Researcher: The target is a halobacterial output domain-containing protein from Halobacteria, possibly just one domain of it, and the binder is a nanobody.

The target sequence: MTDSGSERPTPPAGLDDDLRETLEGLSERDPETIDAVATYAAELADWVESTERDTVSPEGVPERATVSETEIAGTAYRYYQWREGDEIRSKTVELE

The starting nanobody: QVQLVESGGGLVQAGGSLRLSCAASGFTDGILNMWWYRQAPGKEREWVAAINYDNGVTWYADSVKGRFTISRDNAKNTVYLQMNSLKPEDTAVYYCNVEYLLEGGPEEQYWGQGTQVTVSA

Here is the predicted structure of the unmutated complex.
């Protein structure tokens, strides 16, 4: 591995340490593998973005709530769940 | 109809381990959470652990965190509670509970018959 000075890219500064370490480790992979990771990351970002546009948190549900989904007889439902003190709270919303 | 069968309870000495199982049958869709609750003599029933059926997120009561582990096998519709480092205070009847969403929106809870866990000093 040769140091080509300031042209070597580094991971974005806003990432946590574990993620930065993982990204820095990609320099040891062949270019085809790195390209596959980049493609997947872009596809994942698009998928996550489309999911966020379709999900508006119900009133009273904190952003920290975990989200899951289920379907009954063709009707989709979204289930939010979060901890408050010694209780686990939840809310179920029918999706249209 | 949903049926819940718990197993794995018994008598164990303090510091020991037990693994509880709960097999759920008779459902098709709609399980939201699977829970373990317990009730000691003279006390109210309390939740111990929960696992979200879809995303696998787990929750634990503070009194068991680090000692108990909830897990699931969705192919068998079975939830487990691994209980390590057991204390006499863990003595209770342990109940499996399924939180189930009915068509049309109401959530319901279904209870098993319970399995006794006794931890001797």
């Amino acid at each position: 591995m040769t140091d080509s000075g300031s042209e070597r890219p580094t991971p974005p500064a806003g990432l946590d340490d574990d993620l930065r370490e993982t990204l820095e480790g990609l320099s040891e992979r062949d270019p085809e593998t790195i390209d596959a990771v980049a493609t997947y990351a872009a596809e994942l970002a698009d998928w996550v973005e489309s999911t966020e546009r379709d999900t508006v948190s119900p009133e009273g549900v904190p952003e920290r709530a975990t989200v899951s989904e289920t379907e009954i007889a063709g009707t989709a439902y979204r289930y939010y769940q979060w901890r408050e003190g010694d209780e686990i709270r939840s809310k179920t919303v029918e999706l249209e | 109809q949903v049926q819940l069968v718990e197993s794995g309870g018994g008598l164990v000495q303090a510091g020991g381990s037990l693994r509880l199982s709960c097999a759920a049958s008779g459902f098709t869709d709609g399980i939201l959470n699977m829970w373990w609750y317990r009730q000691a003599p003279g006390k109210e029933r309390e939740w111990v652990a929960a696992i979200n059926y879809d995303n696998g997120v787990t929750w634990y009561a503070d009194s068991v965190k680090g000692r108990f582990t909830i897990s699931r096998d969705n192919a068998k519709n079975t939830v487990y509670l691994q209980m390590n480092s057991l204390k006499p205070e863990d003595t209770a009847v342990y109940y499996c509970n399924v939180e189930y969403l009915l068509e049309g929106g109401p959530e319901e809870q279904y209870w098993g018959q319970g399995t006794q866990v006794t931890v001797s000093a």

Where is the site?

Modeller: Mostly on the target's strands, between Thr66 and Thr92. Residues I name in that range are the target's, and all others are the binder's, numbered sequentially rather than by an antibody scheme. Every structure and binding change here is computed, not measured.

Researcher: The first mutant changes aspartate 54 to leucine in CDR2, where the aspartate rests against the target's Ser68. Does that disrupt association?

Modeller: No, association is predicted to improve, making this the running best. Leucine touches Ser68, Thr70 and Tyr79, and the binder's Asn52 now leans on Tyr79. Covering that partly nonpolar patch probably outweighs the hydrogen bonds lost by Asn33 and Asn55.

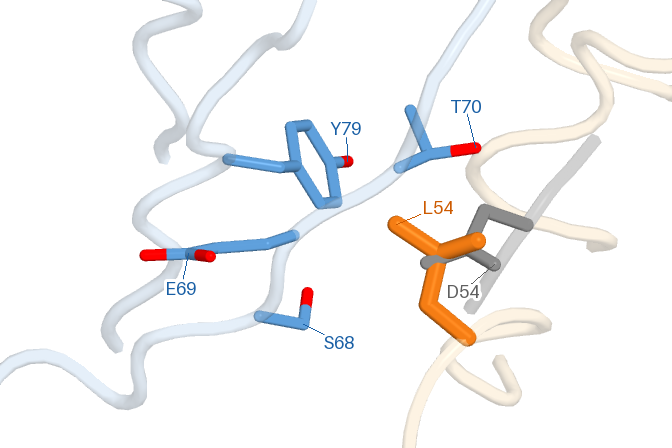
Aspartate 54 to leucine, with the old side chain gray, the new one orange, and the target's Ser68, Thr70 and Tyr79 blue. Each close-up shows one of several predicted models, with close polar atoms joined by dashes; the discussion ignores those that don't recur across predictions.

Researcher: Asn52 also hydrogen-bonds to Gln81. What does asparagine 52 to leucine, with leucine 54 to isoleucine, do to binding?

Modeller: Predicted binding is greatly impaired, and no reliable pose emerges. Leucine cannot make that hydrogen bond and isoleucine branches closer to the backbone, so either could be responsible.

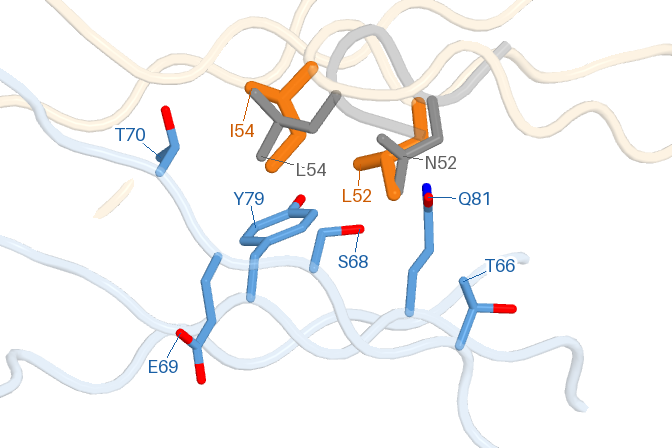
Asparagine 52 to leucine and leucine 54 to isoleucine, near the target's Ser68, Tyr79 and Gln81.

Researcher: In CDR3, Leu102 grazes Tyr77, Pro106 has no lasting contact, and Glu107 hydrogen-bonds to Thr92. Gain, loss or no change from leucine 102 to histidine, proline 106 to arginine and glutamate 107 to valine?

Modeller: A predicted gain, and all three carry forward. Valine sits against Thr92, histidine skims Ile72 and Tyr77, and arginine makes no stable contact. The backbone hydrogen bond to Tyr77 shifts from Gly104 to Gly105. The loop may settle better, or less negative charge may suit this acidic target, but no single substitution can be credited.

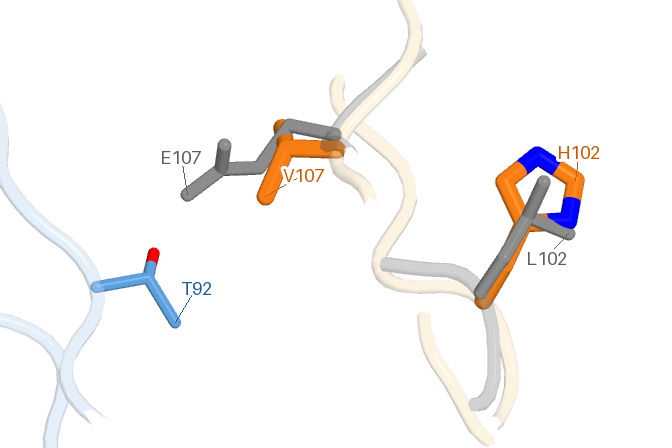
Glutamate 107 to valine and leucine 102 to histidine, with the target's Thr92.

Researcher: True or false: leucine 54 to serine, replacing the residue across Ser68, Thr70 and Tyr79, would favor binding over the running best.

Modeller: False; it is predicted to disfavor binding. Serine hydrogen-bonds to Ser68 but no longer reaches Thr70 or Tyr79, suggesting that coverage matters more here than a polar bond.

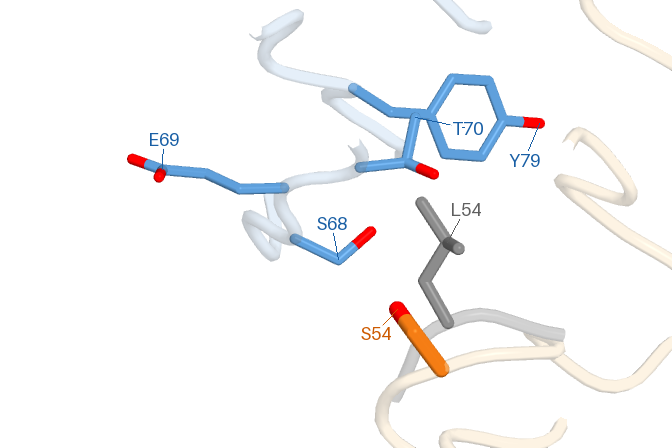
Leucine 54 to serine, beside the target's Ser68, Thr70 and Tyr79.

Researcher: Asn33 in CDR1 and Asn52 both bond to Gln81, while Leu54 covers its patch. Do asparagine 33 to threonine, asparagine 52 to threonine and leucine 54 to isoleucine together disrupt association?

Modeller: Yes, severely, in the prediction. Thr33 keeps its bond, but Thr52 only brushes Gln81, Ile54 retains just Ser68, and Trp59 loses its Gln81 bond. The loosened CDR2 is a plausible cause.

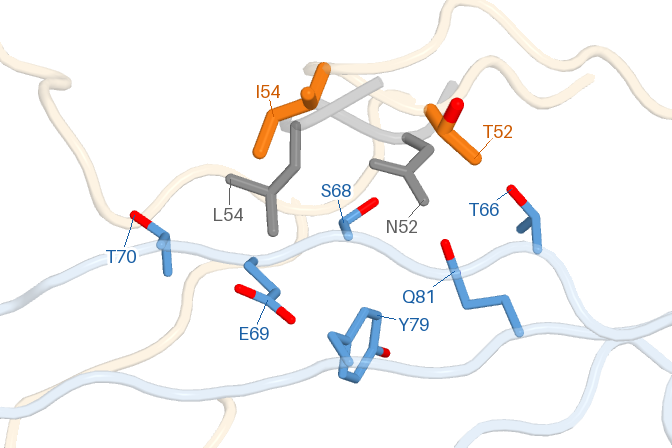
Asparagine 52 to threonine and leucine 54 to isoleucine, facing the target's Ser68, Tyr79 and Gln81.

Researcher: Leu54 reaches Tyr79, Val57 skims Thr66, and Val107 meets Thr92. Explain the effect of leucine 54 to alanine, valine 57 to phenylalanine and valine 107 to isoleucine.

Modeller: Modelled binding is weaker. Phenylalanine settles against Thr66, but alanine scarcely reaches Ser68 and Glu69, and isoleucine only grazes Thr92. Uncovering the leucine's patch may contribute, as with serine.

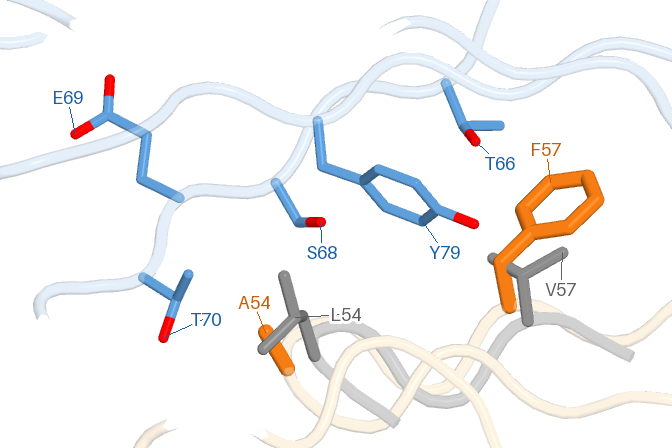
Leucine 54 to alanine and valine 57 to phenylalanine, near the target's Thr66, Ser68 and Tyr79.

Researcher: Leu32 lies on Tyr79, Leu101 contacts Ile72, Tyr77 and Thr92, and Gly104 brushes Tyr77. Gain, loss or no change from leucine 32 to isoleucine, leucine 101 to proline and glycine 104 to threonine?

Modeller: A large predicted loss, with no dependable placement of the binder. Adding proline and removing glycine could distort CDR3, though the substitutions cannot be separated.

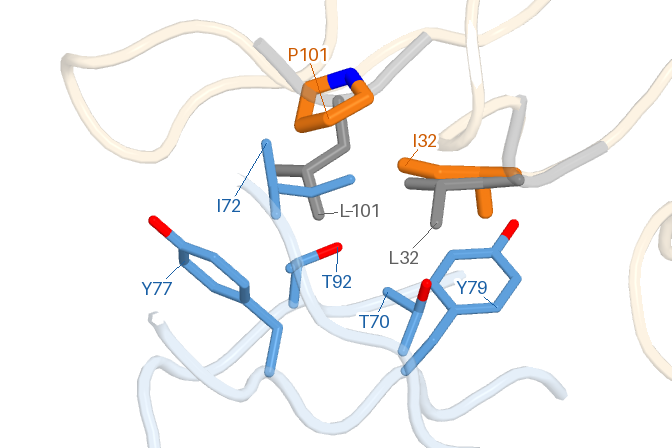
Leucine 101 to proline and leucine 32 to isoleucine, overlaid on the earlier pose by the target's Ile72, Tyr77 and Tyr79.

Researcher: Asn33 bonds to Gln81, and His102 lightly touches Ile72 and Tyr77. True or false: asparagine 33 to tryptophan with histidine 102 to leucine would favor binding.

Modeller: False; predicted binding falls sharply. Tryptophan keeps the bond and adds contact with Thr66 and Tyr79, but Asn52 loses both Tyr79 and Gln81. The large ring may crowd its neighbor out, though the change at 102 could also matter.

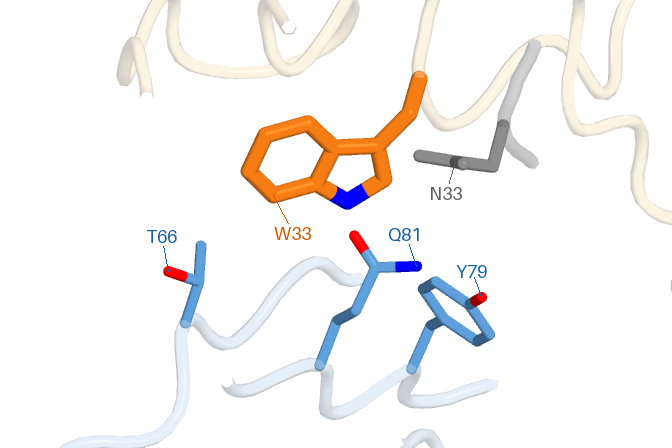
Asparagine 33 to tryptophan, with the target's Thr66, Tyr79 and Gln81.

Researcher: Trp59 touches Thr66, Gln81, Trp82, Arg83 and Ile88, and hydrogen-bonds to Gln81. Glu103 rests on Ala73. Does tryptophan 59 to phenylalanine with glutamate 103 to tyrosine disrupt association?

Modeller: Yes, it is predicted to weaken. Tyrosine adds Ile72, but phenylalanine loses Thr66 and the hydrogen bond. Its smaller ring, lacking an NH donor, may be the cost.

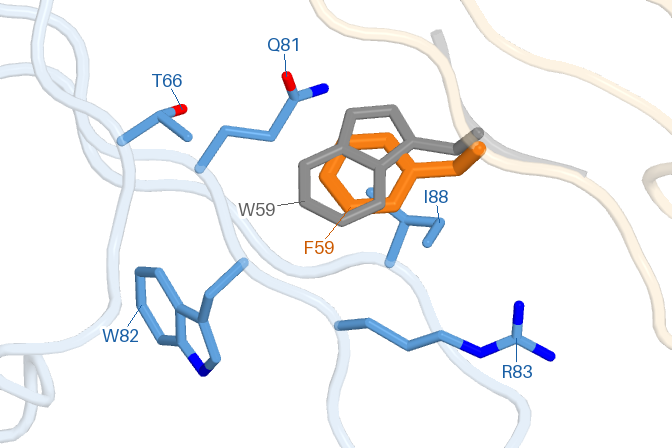
Tryptophan 59 to phenylalanine, among the target's Thr66, Gln81, Arg83 and Ile88.

Researcher: With Trp59 on that broad surface and Val107 on Thr92, what do tryptophan 59 to valine and valine 107 to serine do?

Modeller: They badly impair predicted binding, leaving the pose uncertain. Both remove nonpolar surface, and valine is probably too small to replace the ring.

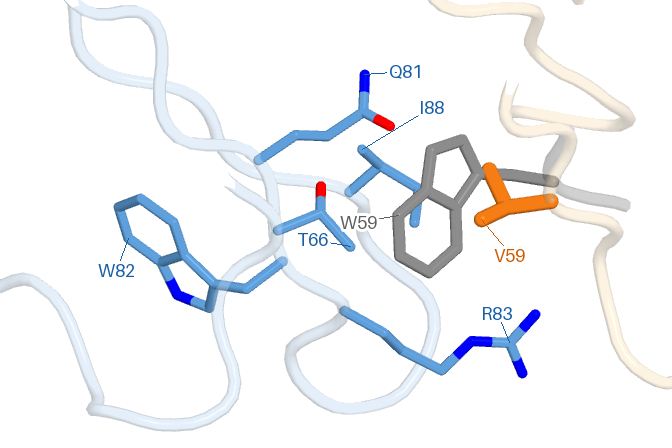
Tryptophan 59 to valine, with the target's Gln81, Trp82, Arg83 and Ile88.

Researcher: Leu32 meets Tyr79, Asn33 bonds to Gln81, and Leu101 sits among Ile72, Tyr77 and Thr92. Gain, loss or no change from leucine 32 to methionine, asparagine 33 to arginine and leucine 101 to glutamate?

Modeller: A heavy computed loss, without a trustworthy pose. Burying a charge at either 33 or 101 could be costly.

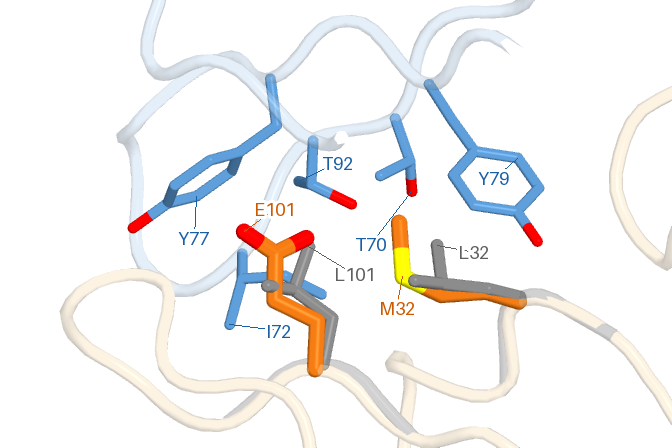
Leucine 101 to glutamate and leucine 32 to methionine, overlaid on the earlier pose by the target's Ile72, Tyr77 and Tyr79.

Researcher: True or false: asparagine 52 to glycine alone, at the residue touching Tyr79 and bonding to Gln81, would favor binding.

Modeller: False; it is predicted to disfavor binding strongly. Glycine holds no lasting contact, and Leu54 comes off Tyr79. The asparagine seems both to grip the target and to position the leucine.

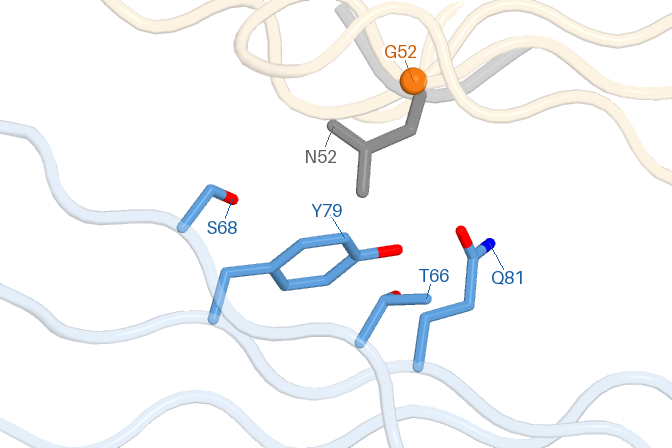
Asparagine 52 to glycine, near the target's Ser68, Tyr79 and Gln81.

Researcher: Asp29 grazes Ile72, Leu54 spans Ser68, Thr70 and Tyr79, and Gln109 has no regular partner. Do aspartate 29 to phenylalanine, leucine 54 to asparagine and glutamine 109 to asparagine disrupt association?

Modeller: Yes, modelled association weakens. Positions 29 and 109 gain nothing, while Asn54 only skims Ser68, Glu69 and Thr70. That fits a preference for leucine's nonpolar surface without isolating it.

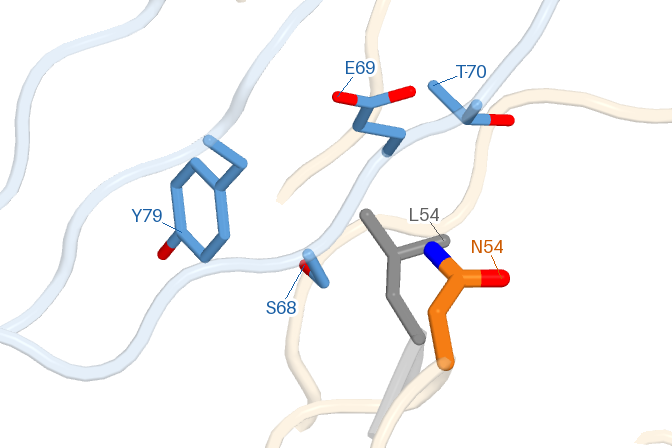
Leucine 54 to asparagine, beside the target's Ser68, Glu69, Thr70 and Tyr79.

Researcher: Glu103 lies against Ala73. Explain what glutamate 103 to proline does.

Modeller: Predicted binding is essentially unchanged, and the glutamate stays. Proline touches Ile72 instead, apparently trading one minor contact for another.

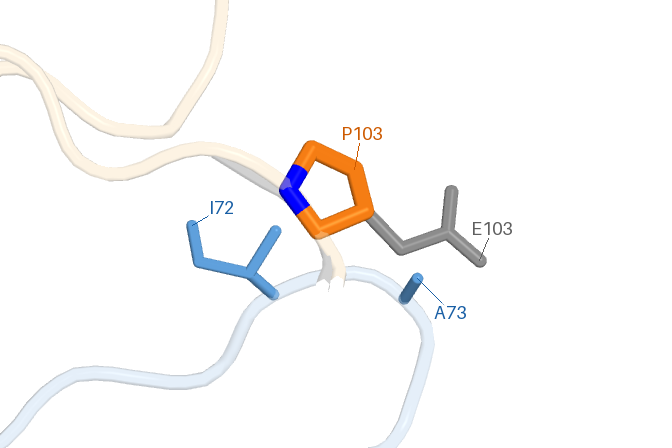
Glutamate 103 to proline, with the old binder overlaid on the new pose by the target's Ile72 and Ala73.

Researcher: Asp29 brushes Ile72, and Leu54 still reaches Thr70 and Tyr79. Gain, loss or no change from aspartate 29 to valine with leucine 54 to tryptophan?

Modeller: A steep predicted loss, and no convincing pose. Tryptophan may be too bulky there, though valine could share the blame.

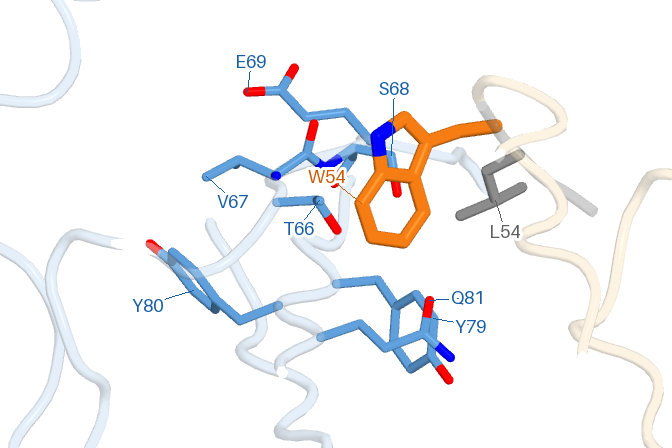
Leucine 54 to tryptophan, overlaid on the earlier pose near the target's Thr66, Ser68, Tyr79 and Gln81.

Researcher: True or false: aspartate 29 to asparagine, at that light Ile72 contact, would favor binding.

Modeller: False; predicted binding is about the same, so the running best stands. Asparagine hydrogen-bonds to the backbone of Glu71, which seems insufficient alone.

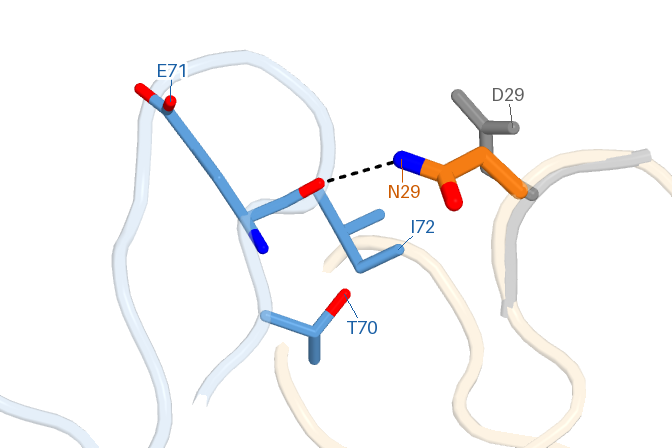
Aspartate 29 to asparagine, with the target's Thr70, Glu71 and Ile72.

Researcher: Asn55 rests on Ser68, and His102 skims Ile72 and Tyr77. Does asparagine 55 to threonine with histidine 102 to tyrosine disrupt association?

Modeller: Yes, the predicted disruption is large. Threonine only grazes Ser68, and tyrosine only Tyr77. Such small contact changes do not explain the drop.

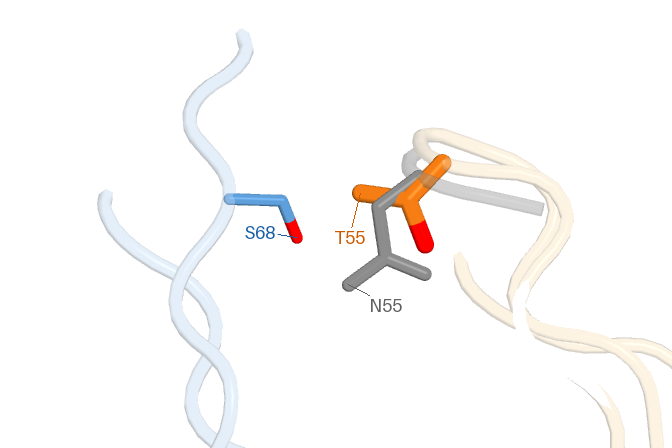
Asparagine 55 to threonine, with the old binder overlaid on the new pose by the target's Ser68.

Researcher: Asp29 is near Ile72, and Asn33 bonds to Gln81. What does aspartate 29 to asparagine with asparagine 33 to threonine do?

Modeller: It enhances predicted binding, and both enter the running best. Asn29 bonds to the Glu71 backbone, Thr33 bonds to both Tyr79 and Gln81, and Asn52 gains a bond to Ser68. Since Asn29 alone changed little, threonine probably makes the difference, perhaps with its help. The earlier Thr33 mutant therefore probably suffered from its CDR2 substitutions.

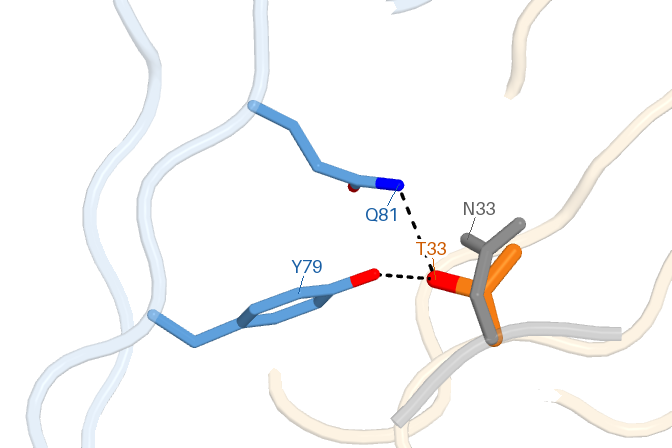
Asparagine 33 to threonine, with the target's Tyr79 and Gln81.

Researcher: Leu101 contacts Ile72, Tyr77 and Thr92. Gain, loss or no change from leucine 101 to methionine?

Modeller: No real change is predicted, so leucine stays. Methionine keeps those contacts, although Trp59 loses its Gln81 bond. Either flexible nonpolar side chain seems to fit.

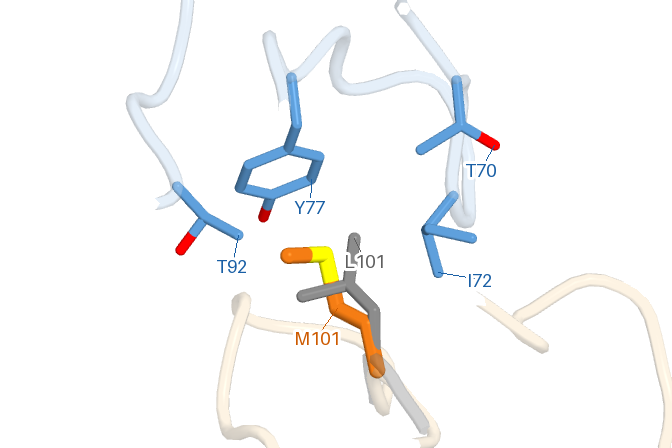
Leucine 101 to methionine, among the target's Ile72, Tyr77 and Thr92.

Researcher: Which design is best overall?

Modeller: The one with Asn29, Thr33, Leu54, His102, Arg106 and Val107. It is predicted to bind far better than the start, with moderate confidence in the interface.

Its sequence: QVQLVESGGGLVQAGGSLRLSCAASGFTNGILTMWWYRQAPGKEREWVAAINYLNGVTWYADSVKGRFTISRDNAKNTVYLQMNSLKPEDTAVYYCNVEYLHEGGRVEQYWGQGTQVTVSA

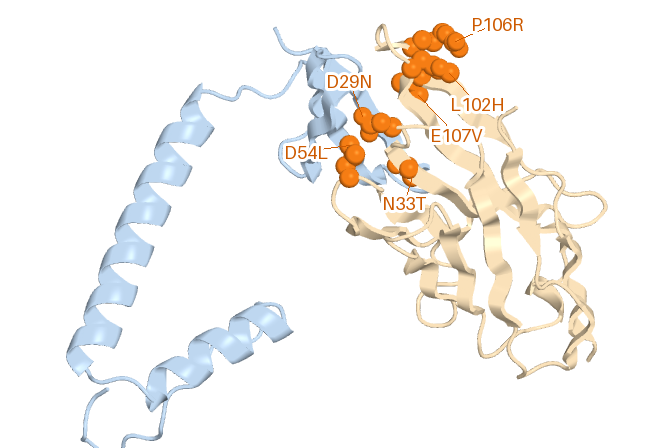
The final complex, target pale blue and binder pale orange, with side chains that differ from the start as orange spheres.

Researcher: What does this target want from a binder?

Modeller: The predictions favor compact polar side chains, Thr33 and Asn52, bonding around the target's Tyr79 and Gln81, flanked by nonpolar contacts. Those come from Leu32 on Tyr79, Leu54 across Ser68, Thr70 and Tyr79, and leucine or methionine at 101 against Ile72, Tyr77 and Thr92. Trp59 supplies a broad ring and another bond to Gln81, while the unvaried Trp35 and Trp47 join it around Ile88. Position 103 looks more forgiving.

The clearest things to avoid are removing the side chain at 52 and putting a small polar residue at 54. On evidence from combined substitutions only, the predictions also discourage bulk at 33 or 54, a smaller residue at 59, and charge or proline at 101.